User: The target is an aldolase from Actinosynnema, annotated as deoxyribose-phosphate aldolase/phospho-2-dehydro-3-deoxyheptonate aldolase. I want to learn what makes a nanobody better against it. Both chains are numbered sequentially.
Target sequence: MTPFRTFARQLRIRRMHQHGGPRLLLVPLEQPAAGCGSLARTVAEVIDGGADAVVLHKGLLRHVHPESFTSASLVVNLSASTKHAPDSTHLVAHVEEAVRLGADAVCVSVDFGSDGENRQIADLATVAEECDRWNVPLLASVHPRGPEQGSPELLARAAGLAVDLGADLVELPPVADHAAQADVIAGCAIPVLIAVTHHRVDAETVAEARRALAAGSGGITAGQAVADSGDPAALARVLANVVHADAPRGIPSARSRPHGV
Starting nanobody: QVQLVESGGGLVQAGGSLRLSCAASGFTVSASTMRWYRQAPGKEREWVAAIDSGDGYTYYADSVKGRFTISRDNAKNTVYLQMNSLKPEDTAVYYCNVILFSRLLLKENYWGQGTQVTVSA

In silico complex, binder last:
């Protein structure tokens, strides 16, 4: 079930895969843990560690170095909520605007199971149409809410909707039951990225990433876990090594493509 | 062409053992997450075991943990499922599975033809 993609959309997608294999590590840094003062360094460090992309809100671009993004893609998150209403996500940017700011891809969040779900699904559909017009890859980020937020059935429905609307990737939270996680991922026609949770011990974050990949994910996202780590660069490197284990890593070559499929 | 070919199934008495093989071609087993599933008559296919790419960490469904072992031989590009202490409830067609990704964000789910395991009381 491969959607037609234009030259530009294919090129943007290929550029995300700078580390030899098809699996992706994305690092959301939309909520800087130490404020904006260290954001440029954290972005540079996670990219040096092997992150394929960093996710930022448009306003944070003033606090990072464009040079860092010669080795990784910029994903602009078009969605935000306030701390007053954290599960009431709204669009705060447009695809065309994000492209002009240098985005390689865009991300939209949907709070499934929230009171605002229907409006947020309509927002995702609007962004998906704009991504088709601007030939920009789309990541749909699923935020489960309410009494069904742990439900594999909710996640499967949300992932199916992201597919129907033309997303290139969907981000899901982990499912504690490994067999259920594997079933949700297998039932989704596009690659699933599992959003690893924040753990007090980095080894638990890595173990969760390994389980997600073993369940069939196409990669992981690791935002808060990396941002709050005592050593974000080191954690990013370990996660990148795990995610990119389907590609050779000992021979430096920007043009090497070990993936034969 | 990606291909998965299972073998090693058969009839065995409860308490016995079998070793299933999945010979893979068209991709590298050690660079992929390989999985075993099974399907009993009238039931949905269920996940049994997985072995991760790279370091080869293994994962098992609760119903088989301690009895089944997944492994691979990278030189032969083959994955195995060692099934010990077999029970009649393990009777099913066993399938080898891989999900492959491309650098165009294409996802393809491949299954073998399956091999029958029958465990008699």
How does the starting design sit?

Advisor: CDR3 does most of the work. L105 packs among the target's I13, H17, D168 and L169, F101 lies against P22, P191, S217 and G218, and K107 hydrogen-bonds to the backbone of I185 and C188. R103 sits by H17, G21 and P22. From CDR2, D55 forms a salt bridge with the target's R210, while Y59 packs on H178, R211 and A214. In CDR1, T33 and R35 hydrogen-bond to the backbone of L213 and A215. No laboratory measurements stand behind any of this: structures and binding effects alike are computational predictions.

User: Take A31->S in CDR1. What does this small polar change do?

Advisor: Predicted binding is essentially unchanged, so the starting design stays the reference. A31 packs on the target's D246, and S31 does the same. The two side chains are close in size, which probably explains the tie.

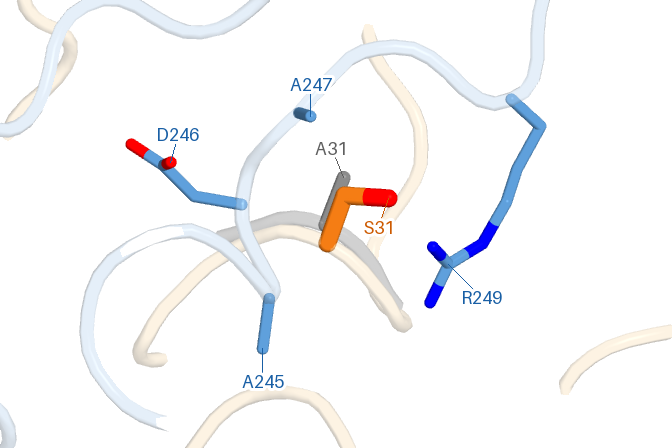
A31->S in close-up, with the old side chain gray, the new one orange and target residues including A245 and D246 blue. Throughout, dashed lines are the polar contacts of just the one model drawn; the discussion ignores those that don't recur across predictions.

User: Next, I99->F in CDR3, near the target's A186 and G216?

Advisor: This mutant ranks lower, and the reference stands. F99 gains packing on I185, A186 and G216, where I99 makes only slight contact. However, the binder's R35 loses its hydrogen bond to the backbone of A215. The bulkier ring may cost more at that neighbor than it earns itself.

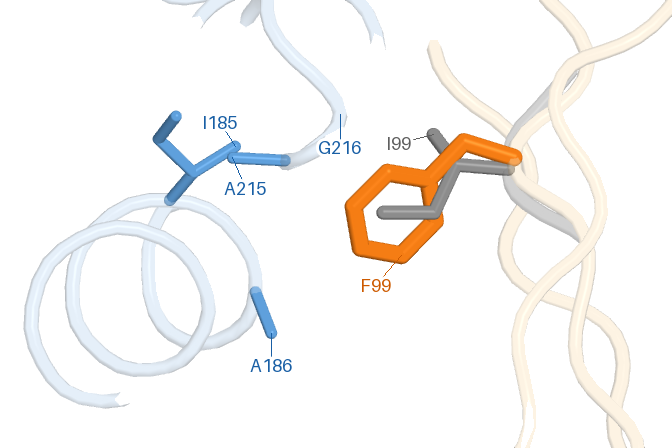
I99->F beside the target's I185, A186, A215 and G216.

User: What about F101->H, also in CDR3?

Advisor: It ranks higher, and H101 is carried forward into the reference. F101 packs on the target's P22, P191, S217 and G218. H101 keeps all of these but S217 and adds a hydrogen bond to the backbone of G218. A likely reason is that histidine is still a flat ring, but a polar one.

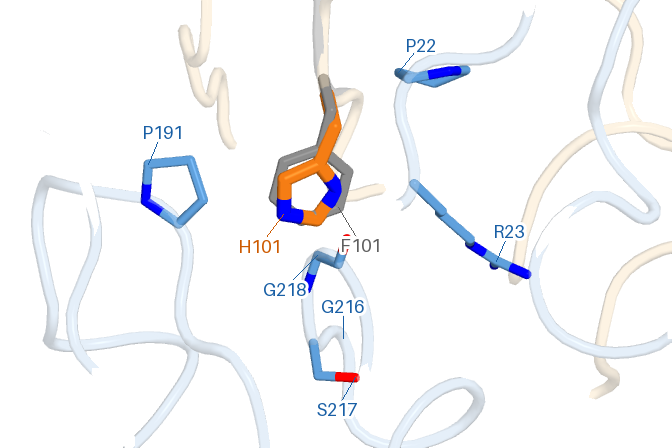
F101->H against the target's P22, P191, S217 and G218.

User: Now four changes together: R35->D/D52->E/G54->T/L104->N. How does that mutant compare?

Advisor: It is expected to reduce affinity severely, so the reference keeps its place. In the reference, R35 hydrogen-bonds to the backbone of A215, D52 packs on A214, G54 grazes A245, and L104 packs on Q10 while its backbone bonds to R5. The mutant has no reliable predicted pose, so its new contacts can't be read. R35->D reverses a charge and L104->N swaps a greasy side chain for a polar one; either could hurt, but the blame can't be divided.

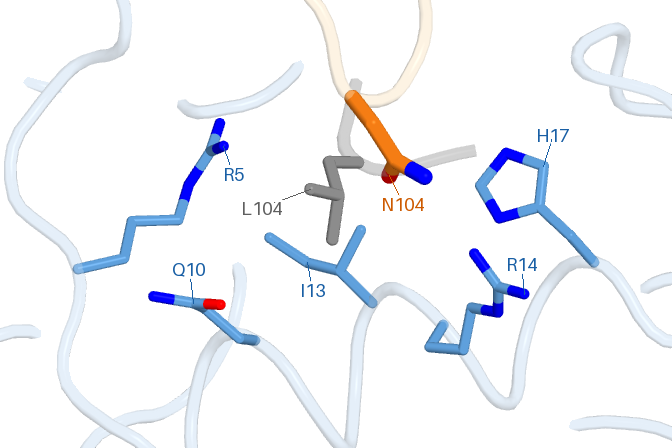
L104->N laid onto the earlier design's pose, near the target's R5, Q10 and R14.

User: And S53->I/S102->T/R103->H/L105->G?

Advisor: Predicted binding is reduced, and the reference holds. I53 loses the hydrogen bond S53 makes to the target's R23. T102 grazes H17 and P22 just as S102 does. H103 still packs on H17, G20 and G21, but loses its backbone bond to H17. G105 gives up L105's packing on I13, H17, D168 and L169, gaining only a backbone hydrogen bond to R5. Losing that greasy side chain is a plausible part of the cost, though the changes aren't separated.

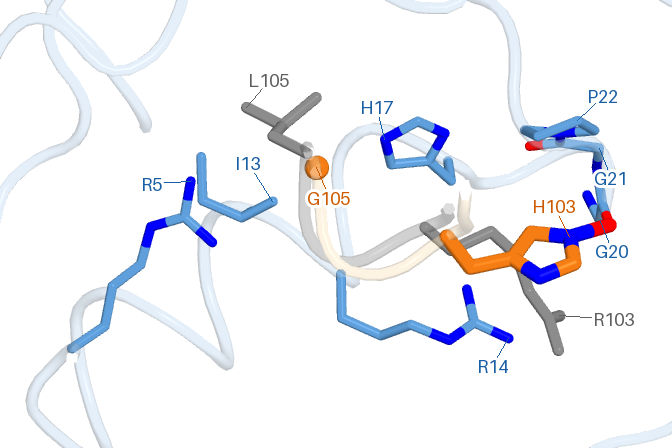
R103->H and L105->G near the target's I13, R14, H17 and G20.

User: Back to position 101, with H101->W. How does the larger ring do?

Advisor: It ranks far lower, so H101 stays. The reference histidine packs on the target's P22, P191 and G218 and bonds to the backbone of G218. With tryptophan the model settles on no dependable pose. Since both phenylalanine and histidine are accommodated here, tryptophan's extra bulk is the likely problem.

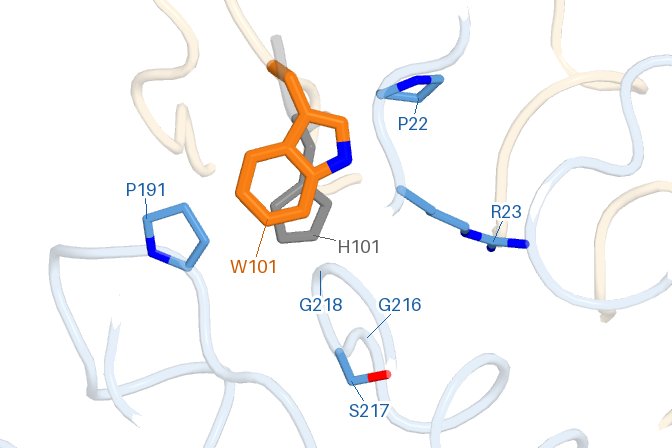
H101->W at the target's P22, P191, G216 and G218.

User: What of A31->G/G54->A/I99->L/S102->L?

Advisor: Predicted binding is much reduced, and the reference doesn't move. There, A31 packs on the target's D246 and I99 on A186, while G54 and S102 make only passing contact, with A245 and with H17 and P22. The mutant's placement is too uncertain to read, so the contacts can't say which change does the damage.

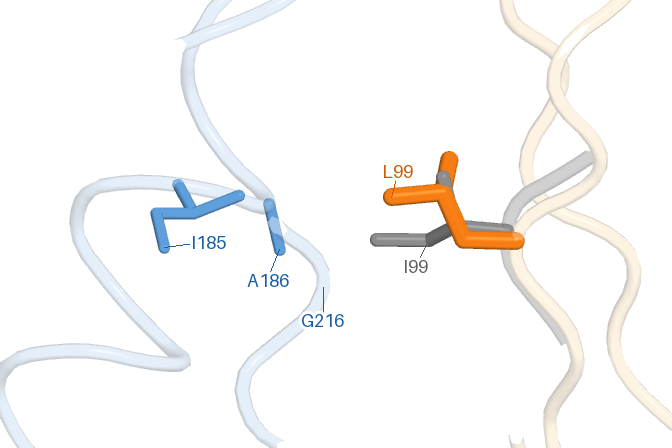
I99->L near the target's I185, A186 and G216.

User: Then S102->F alone, at the tip of CDR3?

Advisor: This one ranks lower, leaving the reference as it is. S102 merely grazes the target's H17 and P22, whereas F102 packs on P252. A31 picks up contacts with A247, and H101 bonds to the backbone of G216. Meanwhile R103 loses its backbone bond to H17 and its packing on G21 and P22. The large side chain seems to find a new partner at its neighbor's expense.

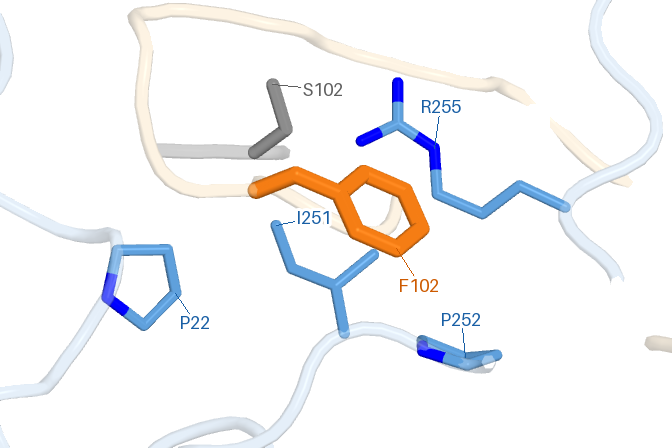
S102->F with the target's P22, I251 and P252.

User: Does tyrosine behave differently there? Consider A31->Y/S102->Y.

Advisor: It too is expected to reduce affinity, so neither change is kept. Y102 packs on the target's R249, G250 and P252, and Y31 moves from D246 to A247. H101 and R103 gain hydrogen bonds with the backbone of G216 and with R249. Yet R103 again loses H17, G21 and P22 in the same way. Bulk at 102 may be displacing it, although Y31 could contribute.

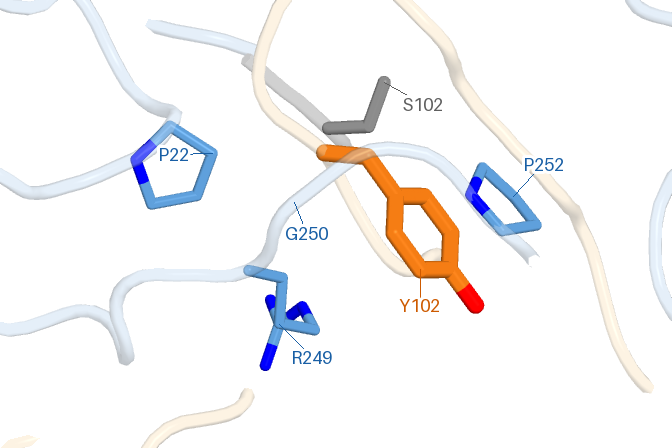
S102->Y against the target's R249, G250 and P252.

User: Now D55->E/L106->E, one change in CDR2 and one in CDR3?

Advisor: The pair ranks higher, and E55 and E106 both join H101 in the reference. E55 keeps the salt bridge to the target's R210, as expected from a side chain of the same charge. E106, however, only grazes T2, where L106 packs on T2 and P3, and H101 loses its bond to the backbone of G218. The contacts therefore don't explain the gain, and the pair leaves the credit unassigned.

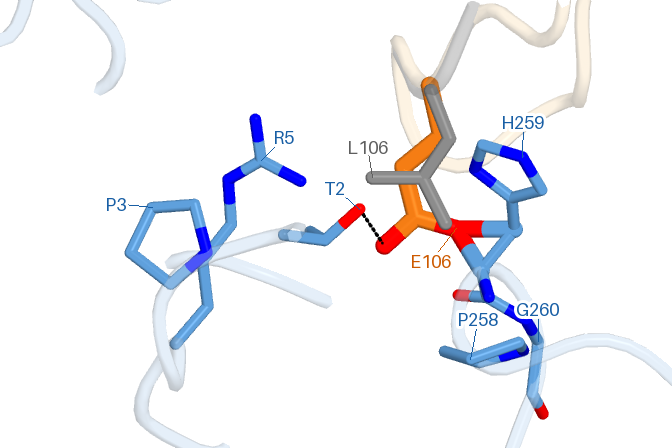
L106->E near the target's T2, P3 and R5.

User: S32->N in CDR1, next to the target's R23?

Advisor: Predicted binding is about the same, so S32 remains. S32 has no steady contact; N32 brushes R23. Around it, A31's backbone bonds to R23 and D52 forms a salt bridge with R210, but S53 drops its bond to R23. The gains and the loss may roughly cancel.

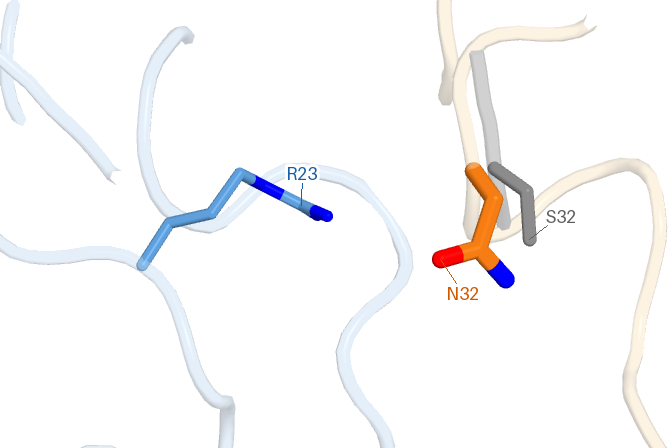
S32->N facing the target's R23.

User: How about G26->A/D52->N/G54->Y/Y57->H?

Advisor: This mutant ranks lower despite richer contacts, and the reference is retained. N52 hydrogen-bonds to the backbone of the target's R210 and A214, where D52 only grazes them. Y54 packs on A245, and H57 adds a hydrogen bond to Y57's packing on R210. Position 26 touches nothing steadily either way. D52->N does remove a negative charge near R210, which may matter, but the contacts don't settle it.

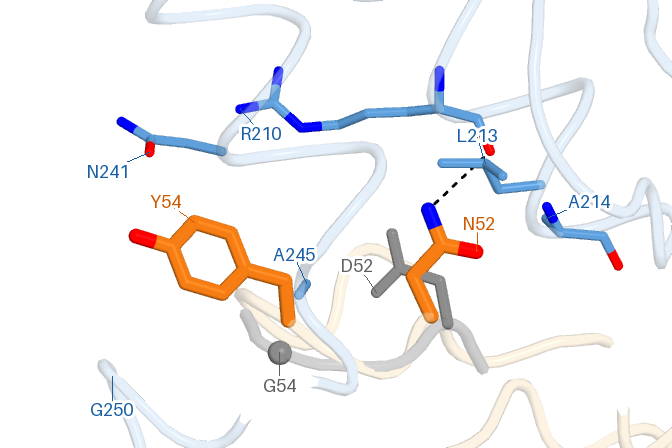
D52->N and G54->Y near the target's R210, A214 and A245.

User: And G26->E/I99->L/R103->K/N109->D?

Advisor: Predicted binding falls sharply, so nothing is adopted. K103 keeps R103's backbone bond to the target's H17 and its packing on H17, G20 and G21, but loses P22. L99 shifts from A186 to G216. E26 makes no steady contact, and D109 grazes A186 as N109 does. These modest differences don't account for so large a drop.

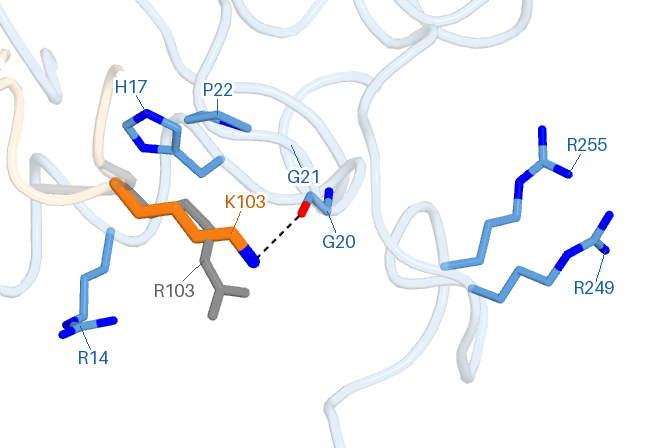
R103->K beside the target's R14, H17, G20 and P22.

User: Is S102->T any different, taken alone?

Advisor: It comes out level, and the reference keeps serine. Both side chains just graze the target's H17 and P22. Threonine is only slightly larger and still polar, which fits the lack of effect.

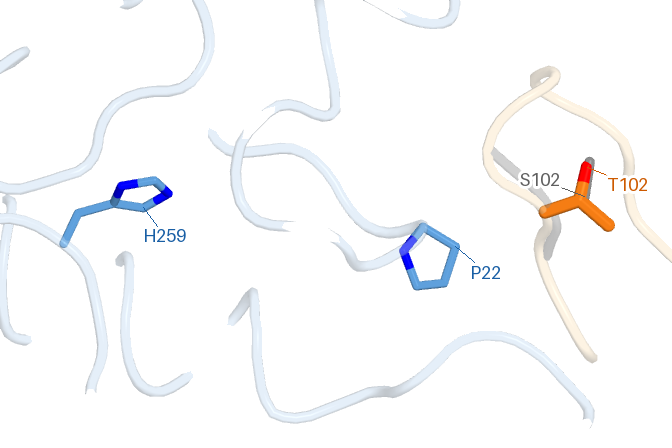
S102->T near the target's P22 and H259.

User: F27->M/R35->L/S102->Y/E108->L?

Advisor: This ranks far lower, and the reference is unaffected. The whole pose shifts. L35 can't replace R35's hydrogen bond to the backbone of the target's A215 and merely grazes A214. Y102 packs on P252 while R103 loses its backbone bond to H17. L108 brushes R257, and position 27 has no steady contact before or after. Losing the polar group at 35 probably hurts, but it isn't isolated.

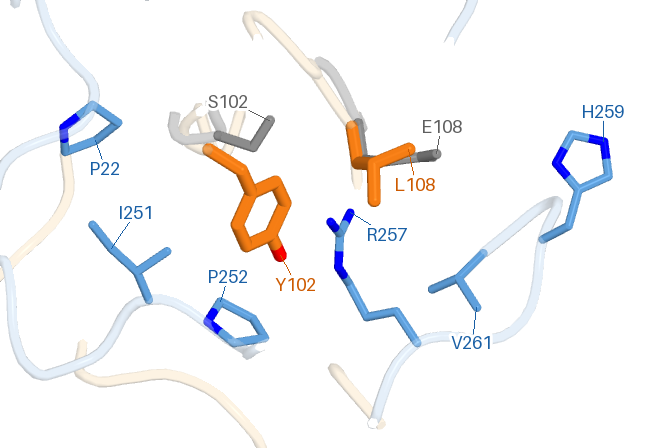
S102->Y and E108->L near the target's P252 and R257.

User: And S102->L/E106->H in CDR3?

Advisor: Affinity is expected to be greatly reduced, so S102 and E106 stay. L102 barely meets the target's P22, and H106 loses even E106's slight touch on T2. H101 gains a bond to the backbone of S217, but R103 loses its backbone bond to H17 and its packing on G21. A greasy side chain at 102 with so little to pack on may be part of the trouble.

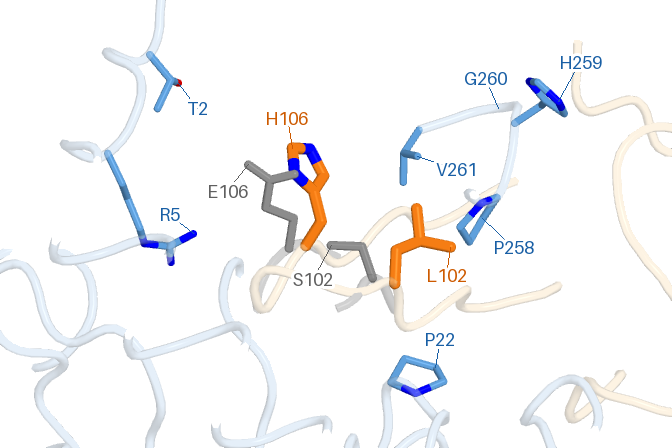
S102->L and E106->H near the target's T2, R5 and P22.

User: Last, A31->S/S32->N/T33->P/R103->P, three in CDR1 and one in CDR3?

Advisor: Predicted binding is improved, and all four changes enter the reference. P103 keeps the backbone bond to the target's H17 and packs on R14, H17 and P22. P33 trades T33's hydrogen bond to the backbone of L213 for packing on L213 and A214. S31 bonds to R23 through its backbone, N32 brushes R23, and R35 bonds to the backbone of A214, while S53 loses R23. Removing R103's positive charge from beside R14 plausibly helps, but the four aren't separated.

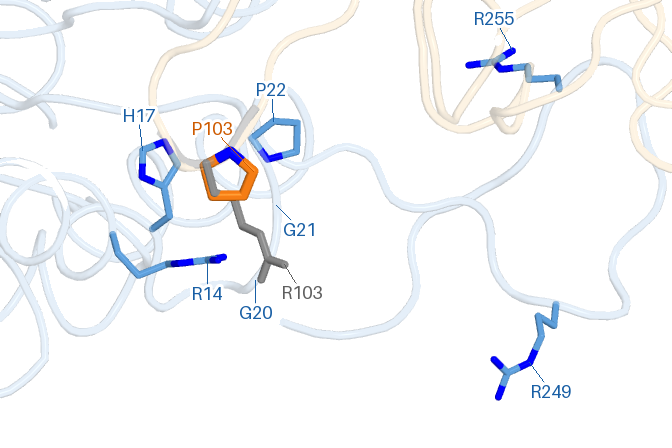
R103->P near the target's R14, H17 and P22.

User: So which design is best overall?

Advisor: This last one, which ranks far above the start and has a confident predicted interface. It carries A31->S/S32->N/T33->P/D55->E/F101->H/R103->P/L106->E.
Final design: QVQLVESGGGLVQAGGSLRLSCAASGFTVSSNPMRWYRQAPGKEREWVAAIDSGEGYTYYADSVKGRFTISRDNAKNTVYLQMNSLKPEDTAVYYCNVILHSPLLEKENYWGQGTQVTVSA

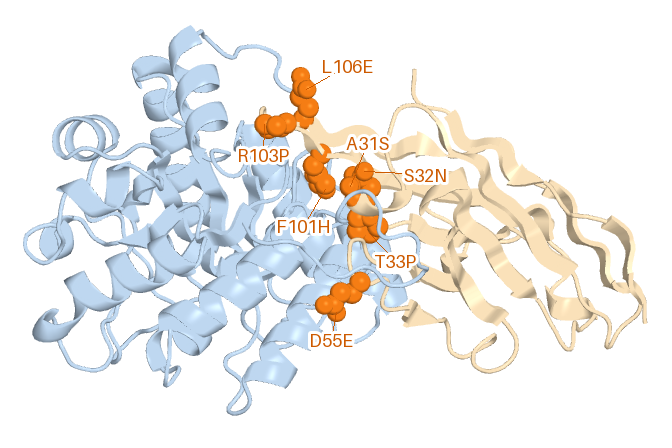
The whole final complex, target pale blue and binder pale orange, with side chains that differ from the start as orange spheres.

User: What does this target want from a binder, then?

Advisor: The predictions favor a greasy residue at 105, in the pocket lined by the target's I13, H17, D168 and L169, and a medium-sized polar ring at 101, against P22, P191 and G218. Tryptophan at 101 is best avoided. Isoleucine suits 99: phenylalanine alone ranks lower, and leucine appears only in losing groups. Position 102 wants to stay small and polar, as serine and threonine rank level while every mutant with a bulky residue there does worse.

In CDR2, acidic residues at 52 and 55 answer the target's R210, and tyrosines at 57 and 59 pack beside it. R35 is worth keeping for its bond to the target's backbone, though its replacements are tested only in groups. K107 holds the backbone of I185, C188 and I190 and is never varied. Proline at 33 and 103 and glutamate at 106 belong to improved designs, but their separate worth remains unknown. Finally, extra contacts alone are a poor guide: several mutants gain them and still rank lower.